The target is FliT, a flagellar protein from Endozoicomonas, with this sequence: MKNPDIVKEKLQEAIHNLSTATRNKDWTTLEALDSEARQAIEDALENGSSPSEEVKRLLGDLQMLYQEMISACQLERDHIQEQLMASKRRQAAIDSYQQSDKSRG

Its site lies on a helical surface, and the binder is a 118-residue nanobody that starts as: QVQLVESGGGLVQAGGSLRLSCAASRSIGEPLKMGWYRQAPGKQRELVADISLLGSTNYADSVKGRFTIARDNAKNTAYLQMNSLKPEDTAVYYCNAYQIGSGDPDLWGQGTQVTVSS

Predicted complex (target, then binder):
């Protein structure tokens, strides 16, 4: 199990970097930022104890940010939309984990 | 620590206009959404309008075509232009911002009174 403080910090950093790029409409680094966010999500969902309420909220914040980014892409070319289809898969993974949270003891 | 500050409220005759502004008392992080809610006496607080980081807007049906929301991302400031005001628009208007990645993500202002006389 990863250190909970490190998991939280990675999620916060991913949120900060993605939101900064989104605010500035800077799509040139999107693949790298998506990879960073994916790693933070994987670390947070690592097998073990249930995520803290703060980590759950941070995952929800990423979900909201990805929804904003996906919506913005629907106004742009197909190329950018293809690069973001991986984020839809991460959204589904977060949703699946949140739905399975009750099974933990 | 961070406070949202509304300005621009007041008394106006029906058919008139007001422009509300909302700014943070200090730099705020990553407000994914900024918006305005209102609460009339004896009623529940209701969404008036919100605007996302990339400019996507949402309006209550009762204000569509009359109110316009905008934001300035450099200043993290939201504006609500209210035209063709009606007495039923009378309420306390609250600014709201949602800061993703924050320990206190849901920020509210103190409210500004808007009164529309008939």
């Amino acid at each position: 199990m990863k250190n909970p403080d490190i998991v939280k910090e990675k999620l916060q950093e991913a949120i900060h970097n993605l939101s900064t790029a989104t605010r500035n409409k800077d799509w040139t680094t999107l693949e790298a930022l998506d990879s960073e966010a994916r790693q933070a999500i994987e670390d947070a969902l690592e097998n073990g104890s249930s995520p803290s309420e703060e980590v759950k909220r941070l995952l929800g914040d990423l979900q909201m940010l990805y929804q904003e980014m996906i919506s913005a892409c629907q106004l742009e070319r197909d190329h950018i939309q293809e690069q973001l289809m991986a984020s839809k898969r991460r959204q589904a993974a977060i949703d699946s984990y949140q739905q399975s949270d009750k099974s933990r003891g | 620590q961070v406070q949202l500050v509304e300005s621009g409220g007041g008394l106006v005759q029906a058919g008139g206009s007001l422009r509300l502004s909302c700014a943070a008392s200090r730099s705020i992080g990553e407000p994914l959404k900024m918006g305005w809610y209102r609460q009339a006496p004896g009623k529940q607080r209701e969404l008036v309008a919100d605007i996302s980081l990339l400019g996507s807007t949402n309006y209550a049906d009762s204000v569509k075509g009359r109110f316009t929301i905008a934001r300035d991302n450099a200043k993290n400031t939201a504006y609500l232009q209210m035209n063709s005001l009606k007495p039923e628009d009378t309420a306390v208007y609250y600014c709201n911002a949602y800061q993703i990645g924050s320990g206190d993500p849901d920020l509210w202002g103190q409210g500004t009174q808007v009164t529309v006389s008939s």

Numbering is sequential along each chain and follows no antibody scheme. The site mixes nonpolar target residues (Ile15, Leu58, Met64, Leu65, Met69, Ala72, Leu75) with polar ones (Gln12, Ser19, Thr22, Ser71) and charged ones (Arg23, Arg57, Asp61, Glu68). All structures and outcomes here are computed predictions, untested by experiment. Each variant makes one swap in the current lead, the best binder so far.

The first variant, G29F, alters a CDR1 glycine whose backbone hydrogen-bonds to the target's Arg23. Predicted binding holds steady versus the starting design, which remains the lead. Phe29 loses that bond and finds no lasting contact, suggesting that the bond contributes little.

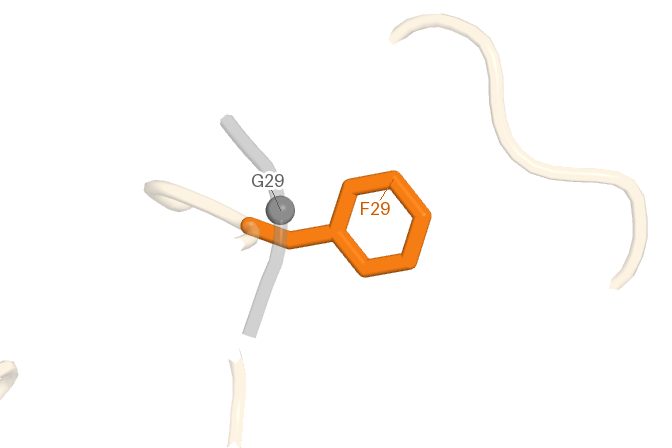
G29F is shown with no target residue near enough to draw; close-ups have the old side chain gray, the new one orange and any target residues blue. Only one of the repeated predictions is pictured each time, with dashes for its possible hydrogen bonds; some don't hold up in repeat predictions, and the text doesn't count them.

In CDR3, Ile100 rests against the target's Ile15, Asp61 and Leu65. Swap in I100K and the nanobody is expected to end up a far weaker binder. No reliable pose emerges, but a charged amine is probably costly beside two nonpolar side chains, even with an aspartate nearby.

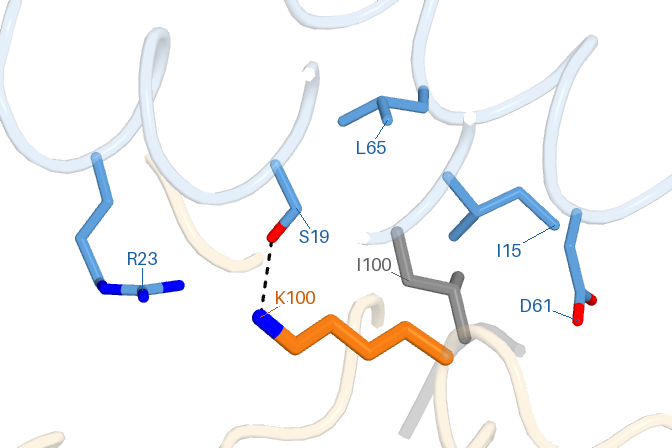
I100K is shown with target residues Ile15, Ser19, Arg23, Asp61 and Leu65.

S102G removes the side chain of a CDR3 serine whose backbone bonds to the target's Arg57. It appears beneficial to predicted binding and is carried forward. Gly102 only grazes the target, but the binder's Gln99 and Gly103 gain backbone hydrogen bonds to Arg57. Glycine's flexibility may let the loop settle around the arginine.

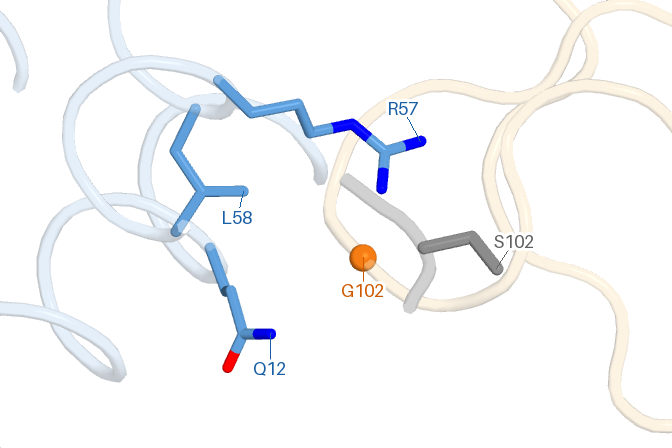
S102G is shown with target residues Gln12, Arg57 and Leu58.

G29F is next evaluated in this new lead, where Gly29 has no persistent target contact, and the predicted effect is neutral. Phe29 again fails to engage FliT, so the ring presumably has nothing to contribute, and glycine stays.

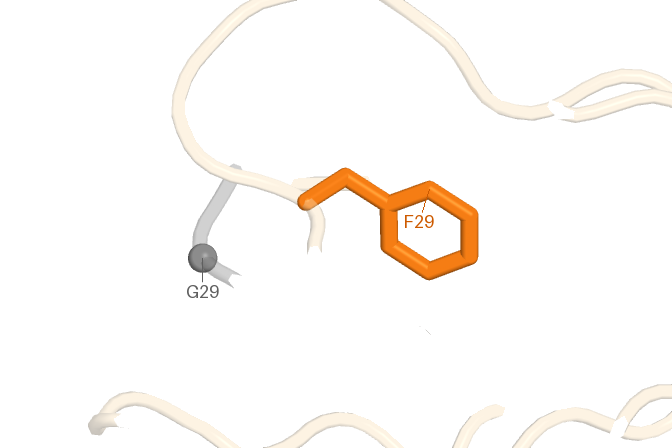
G29F is shown in the S102G background, with no target residue close enough to draw.

L32E puts an acid in place of a CDR1 leucine that touches the target's Met64. The model suggests that this leaves affinity lower than before. Glu32 still reaches Met64 but lies close to the target's Glu68, and repulsion between the two carboxylates is the likely cost.

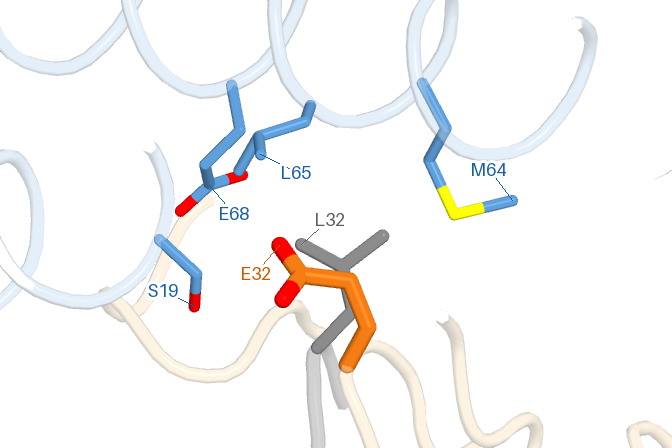
L32E is shown with target residues Ser19, Met64, Leu65 and Glu68.

G101L adds a side chain to a CDR3 glycine whose backbone bonds to the target's Gln12 and Asp61. Predicted binding deteriorates sharply versus the current lead. Leu101 meets Gln12, Ile15 and His16 and keeps the bond to Asp61, but loses the one to Gln12. The added packing seemingly cannot replace the close approach or backbone shape that glycine allows.

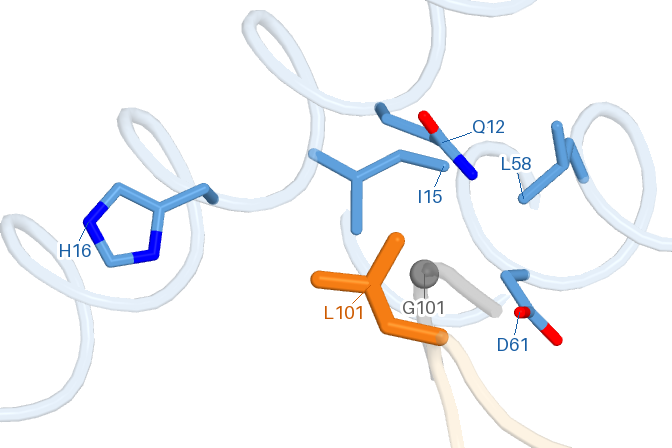
G101L is shown with target residues Gln12, Ile15, His16, Leu58 and Asp61.

I100T returns to the isoleucine lying against the target's Ile15, Asp61 and Leu65. With this swap, the modelled nanobody ends up a much weaker binder and cannot be placed with confidence. Threonine keeps the branched shape but is smaller and polar, so it probably covers the nonpolar patch poorly.

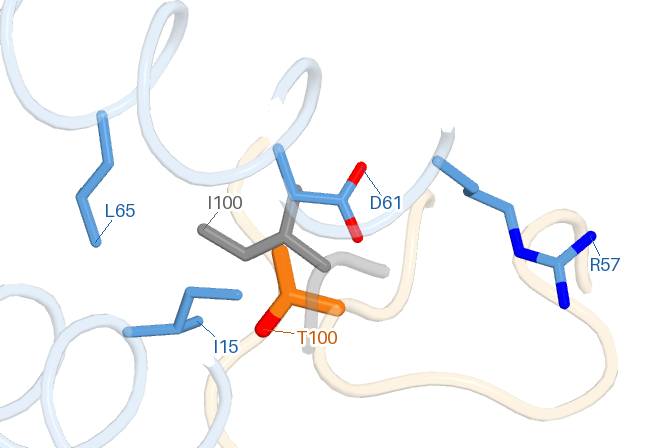
I100T is shown with target residues Ile15, Arg57, Asp61 and Leu65.

In CDR2, S52K replaces a serine that hydrogen-bonds to the target's Glu68. It appears inconsequential for predicted binding and is not kept. Lys52 lies against Glu68 without forming a salt bridge, apparently trading one modest contact for another despite the opposite charges.

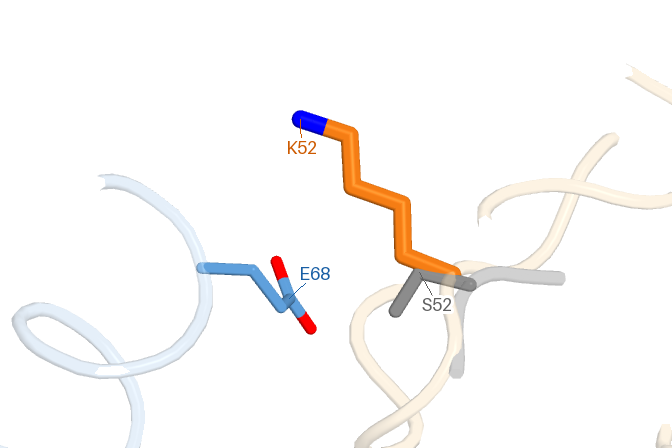
S52K is shown with the target's Glu68.

P105E changes a CDR3 proline that leans on the target's Arg57, and its computed effect on binding is strongly unfavorable. Glu105 holds no contact with Arg57 or any other target residue, and the whole pose shifts. Proline's rigid ring may brace the loop in a way that a flexible acid cannot.

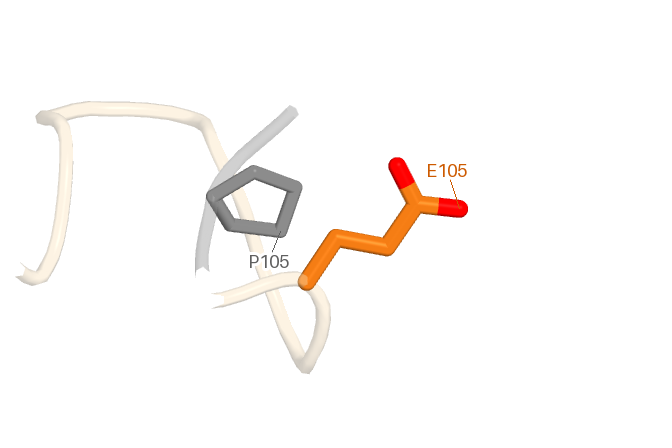
P105E is shown with the old binder laid onto the new pose and no target residue near enough to draw.

I100Y puts an aromatic ring where isoleucine meets the target's Ile15, Asp61 and Leu65. The model suggests that affinity falls far below the lead's, again with no dependable pose. Tyrosine may be too bulky; together with lysine and threonine, it points to a need for both nonpolar character and a particular size.

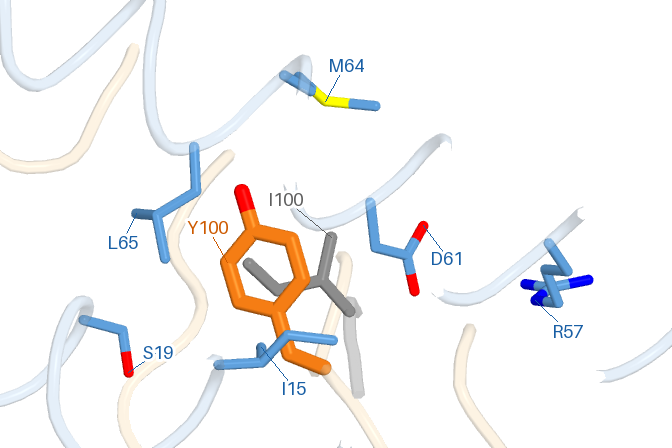
I100Y is shown with target residues Ile15, Ser19, Arg57, Asp61, Met64 and Leu65.

L54F enlarges a CDR2 leucine that contacts the target's Thr22, Lys25, Glu68 and Ala72. Predicted binding improves over the current lead, and the swap joins S102G. Phe54 leaves Lys25 but keeps the other three and adds Ser19, Arg23, Leu65 and Met69, while the binder's Lys33 gains a salt bridge to Glu68. The ring probably fills the space between the helices more completely.

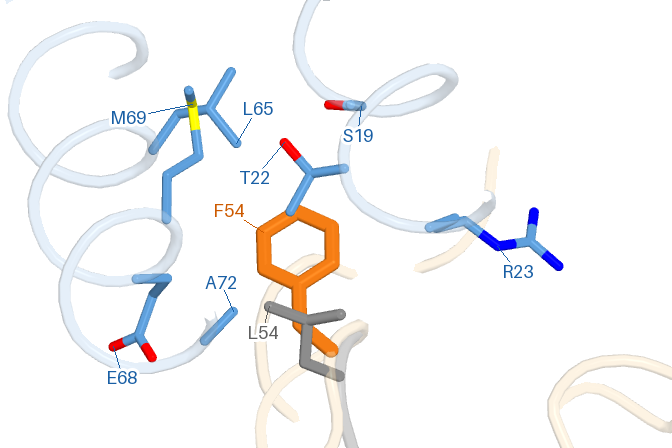
L54F is shown with target residues Ser19, Thr22, Arg23, Leu65, Glu68, Met69 and Ala72.

The binder's Leu32 now touches the target's Met64, Leu65 and Glu68. Swap in L32V and the nanobody is predicted to bind far more weakly. Val32 makes no stable contact, and the salt bridge from the binder's Lys33 disappears. Valine is nonpolar but seems too short, so reach probably matters here as well as charge.

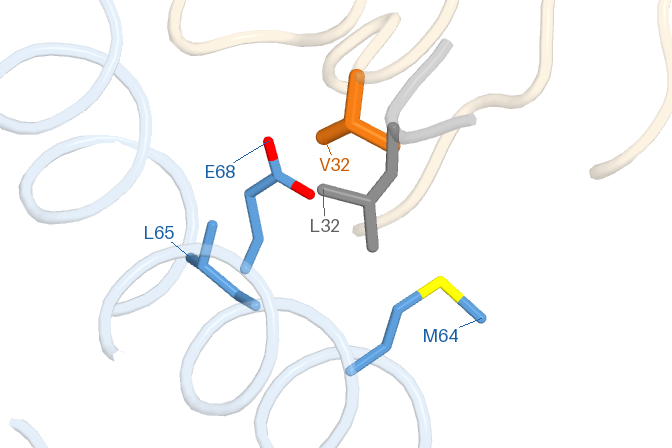
L32V is shown with target residues Met64, Leu65 and Glu68.

G55Y alters a CDR2 glycine that only brushes the target's Leu75. It appears to make little difference to modelled binding, and the lead is unchanged. Tyr55 finds no steady partner, which suggests a position at the margin of the interface.

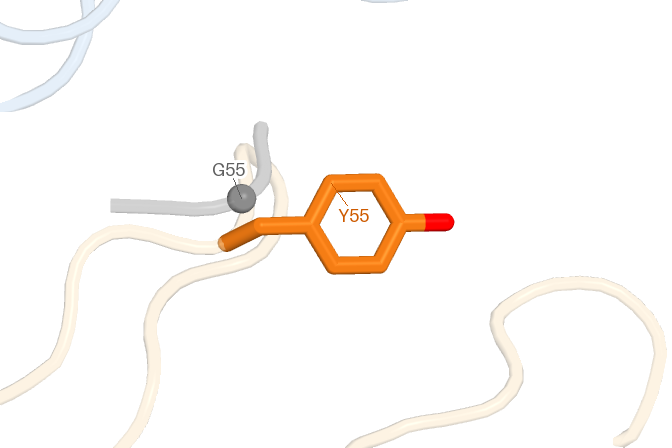
G55Y is shown with no target residue close enough to draw.

Y98I replaces a CDR3 tyrosine that hydrogen-bonds to the target's Asp61 and sits against Met64. The prediction is favorable, and this variant becomes the lead. Ile98 keeps the Met64 contact and gives up the hydrogen bond. A compact nonpolar side chain may fit better, though the contacts alone do not explain the gain.

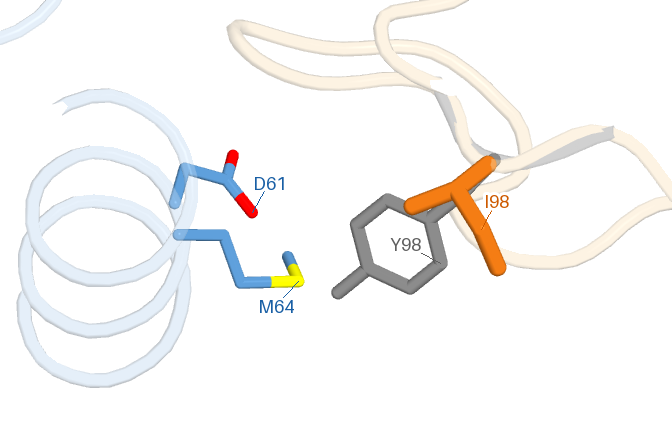
Y98I is shown with target residues Asp61 and Met64.

F54L restores leucine where the ring spans from the target's Ser19, Thr22 and Arg23 to Leu65, Glu68, Met69 and Ala72. The model suggests that this leaves affinity lower than before. Leu54 picks up Lys25, Trp27 and a backbone bond to Glu68, but loses Ser19, Arg23, Leu65 and Met69. This supports the inference that the ring's fit between the helices is what helps.

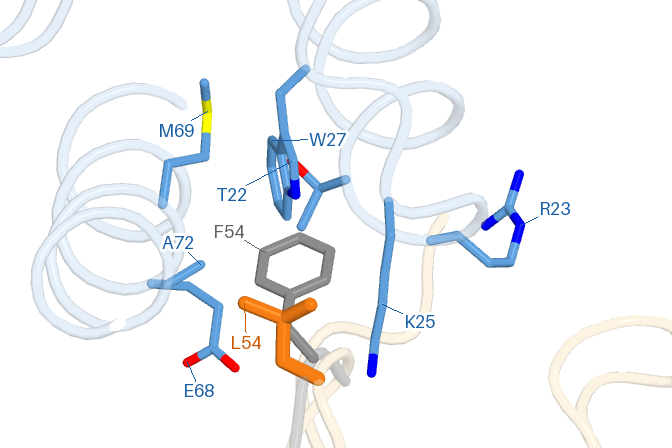
F54L is shown with target residues Thr22, Arg23, Lys25, Trp27, Glu68, Met69 and Ala72.

L53W enlarges the neighboring CDR2 leucine, which lies along the target's Arg23. Computed binding deteriorates greatly versus the current lead. Trp53 still touches Arg23, but the binder's Phe54 loses contact with Ser19 and Met69, and a backbone bond to Arg57 passes from the binder's Gly102 to Asp104. The bulky indole may unseat Phe54.

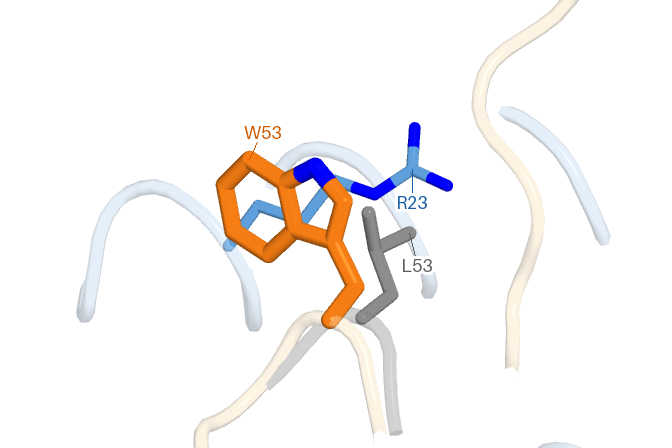
L53W is shown with the target's Arg23.

The best design overall is S102G/L54F/Y98I, predicted to bind far better than the start, with moderate confidence in its modelled interface. Its sequence is: QVQLVESGGGLVQAGGSLRLSCAASRSIGEPLKMGWYRQAPGKQRELVADISLFGSTNYADSVKGRFTIARDNAKNTAYLQMNSLKPEDTAVYYCNAIQIGGGDPDLWGQGTQVTVSS

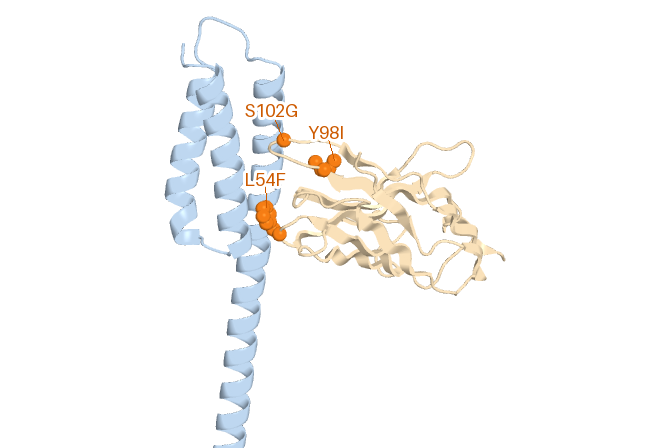
The final complex has the target in pale blue, the binder in pale orange and the side chains that differ from the start as orange spheres.

Against this target, the predictions favor a binder with closely fitted nonpolar side chains: phenylalanine at 54 between the helices, isoleucine at 100 against the target's Ile15 and Leu65, leucine at 32 reaching Met64 and Leu65, isoleucine at 98 on Met64, and leucine at 53 along Arg23. They also favor a CDR3 that bonds through its backbone to the target's Gln12, Arg57 and Asp61, with glycines at 101 and 102 and proline at 105. Salt bridges from the binder's Glu30 and Lys33 to the target's Arg23 and Glu68, respectively, complete the modelled interface, although neither binder residue is varied.

The predictions disfavor charged, polar or oversized residues at binder position 100, an acid or a shorter side chain at 32, added bulk at 53 or 101, and glutamate at 105. Aromatic rings at 29 or 55 and lysine at 52 are tolerated but bring no expected gain.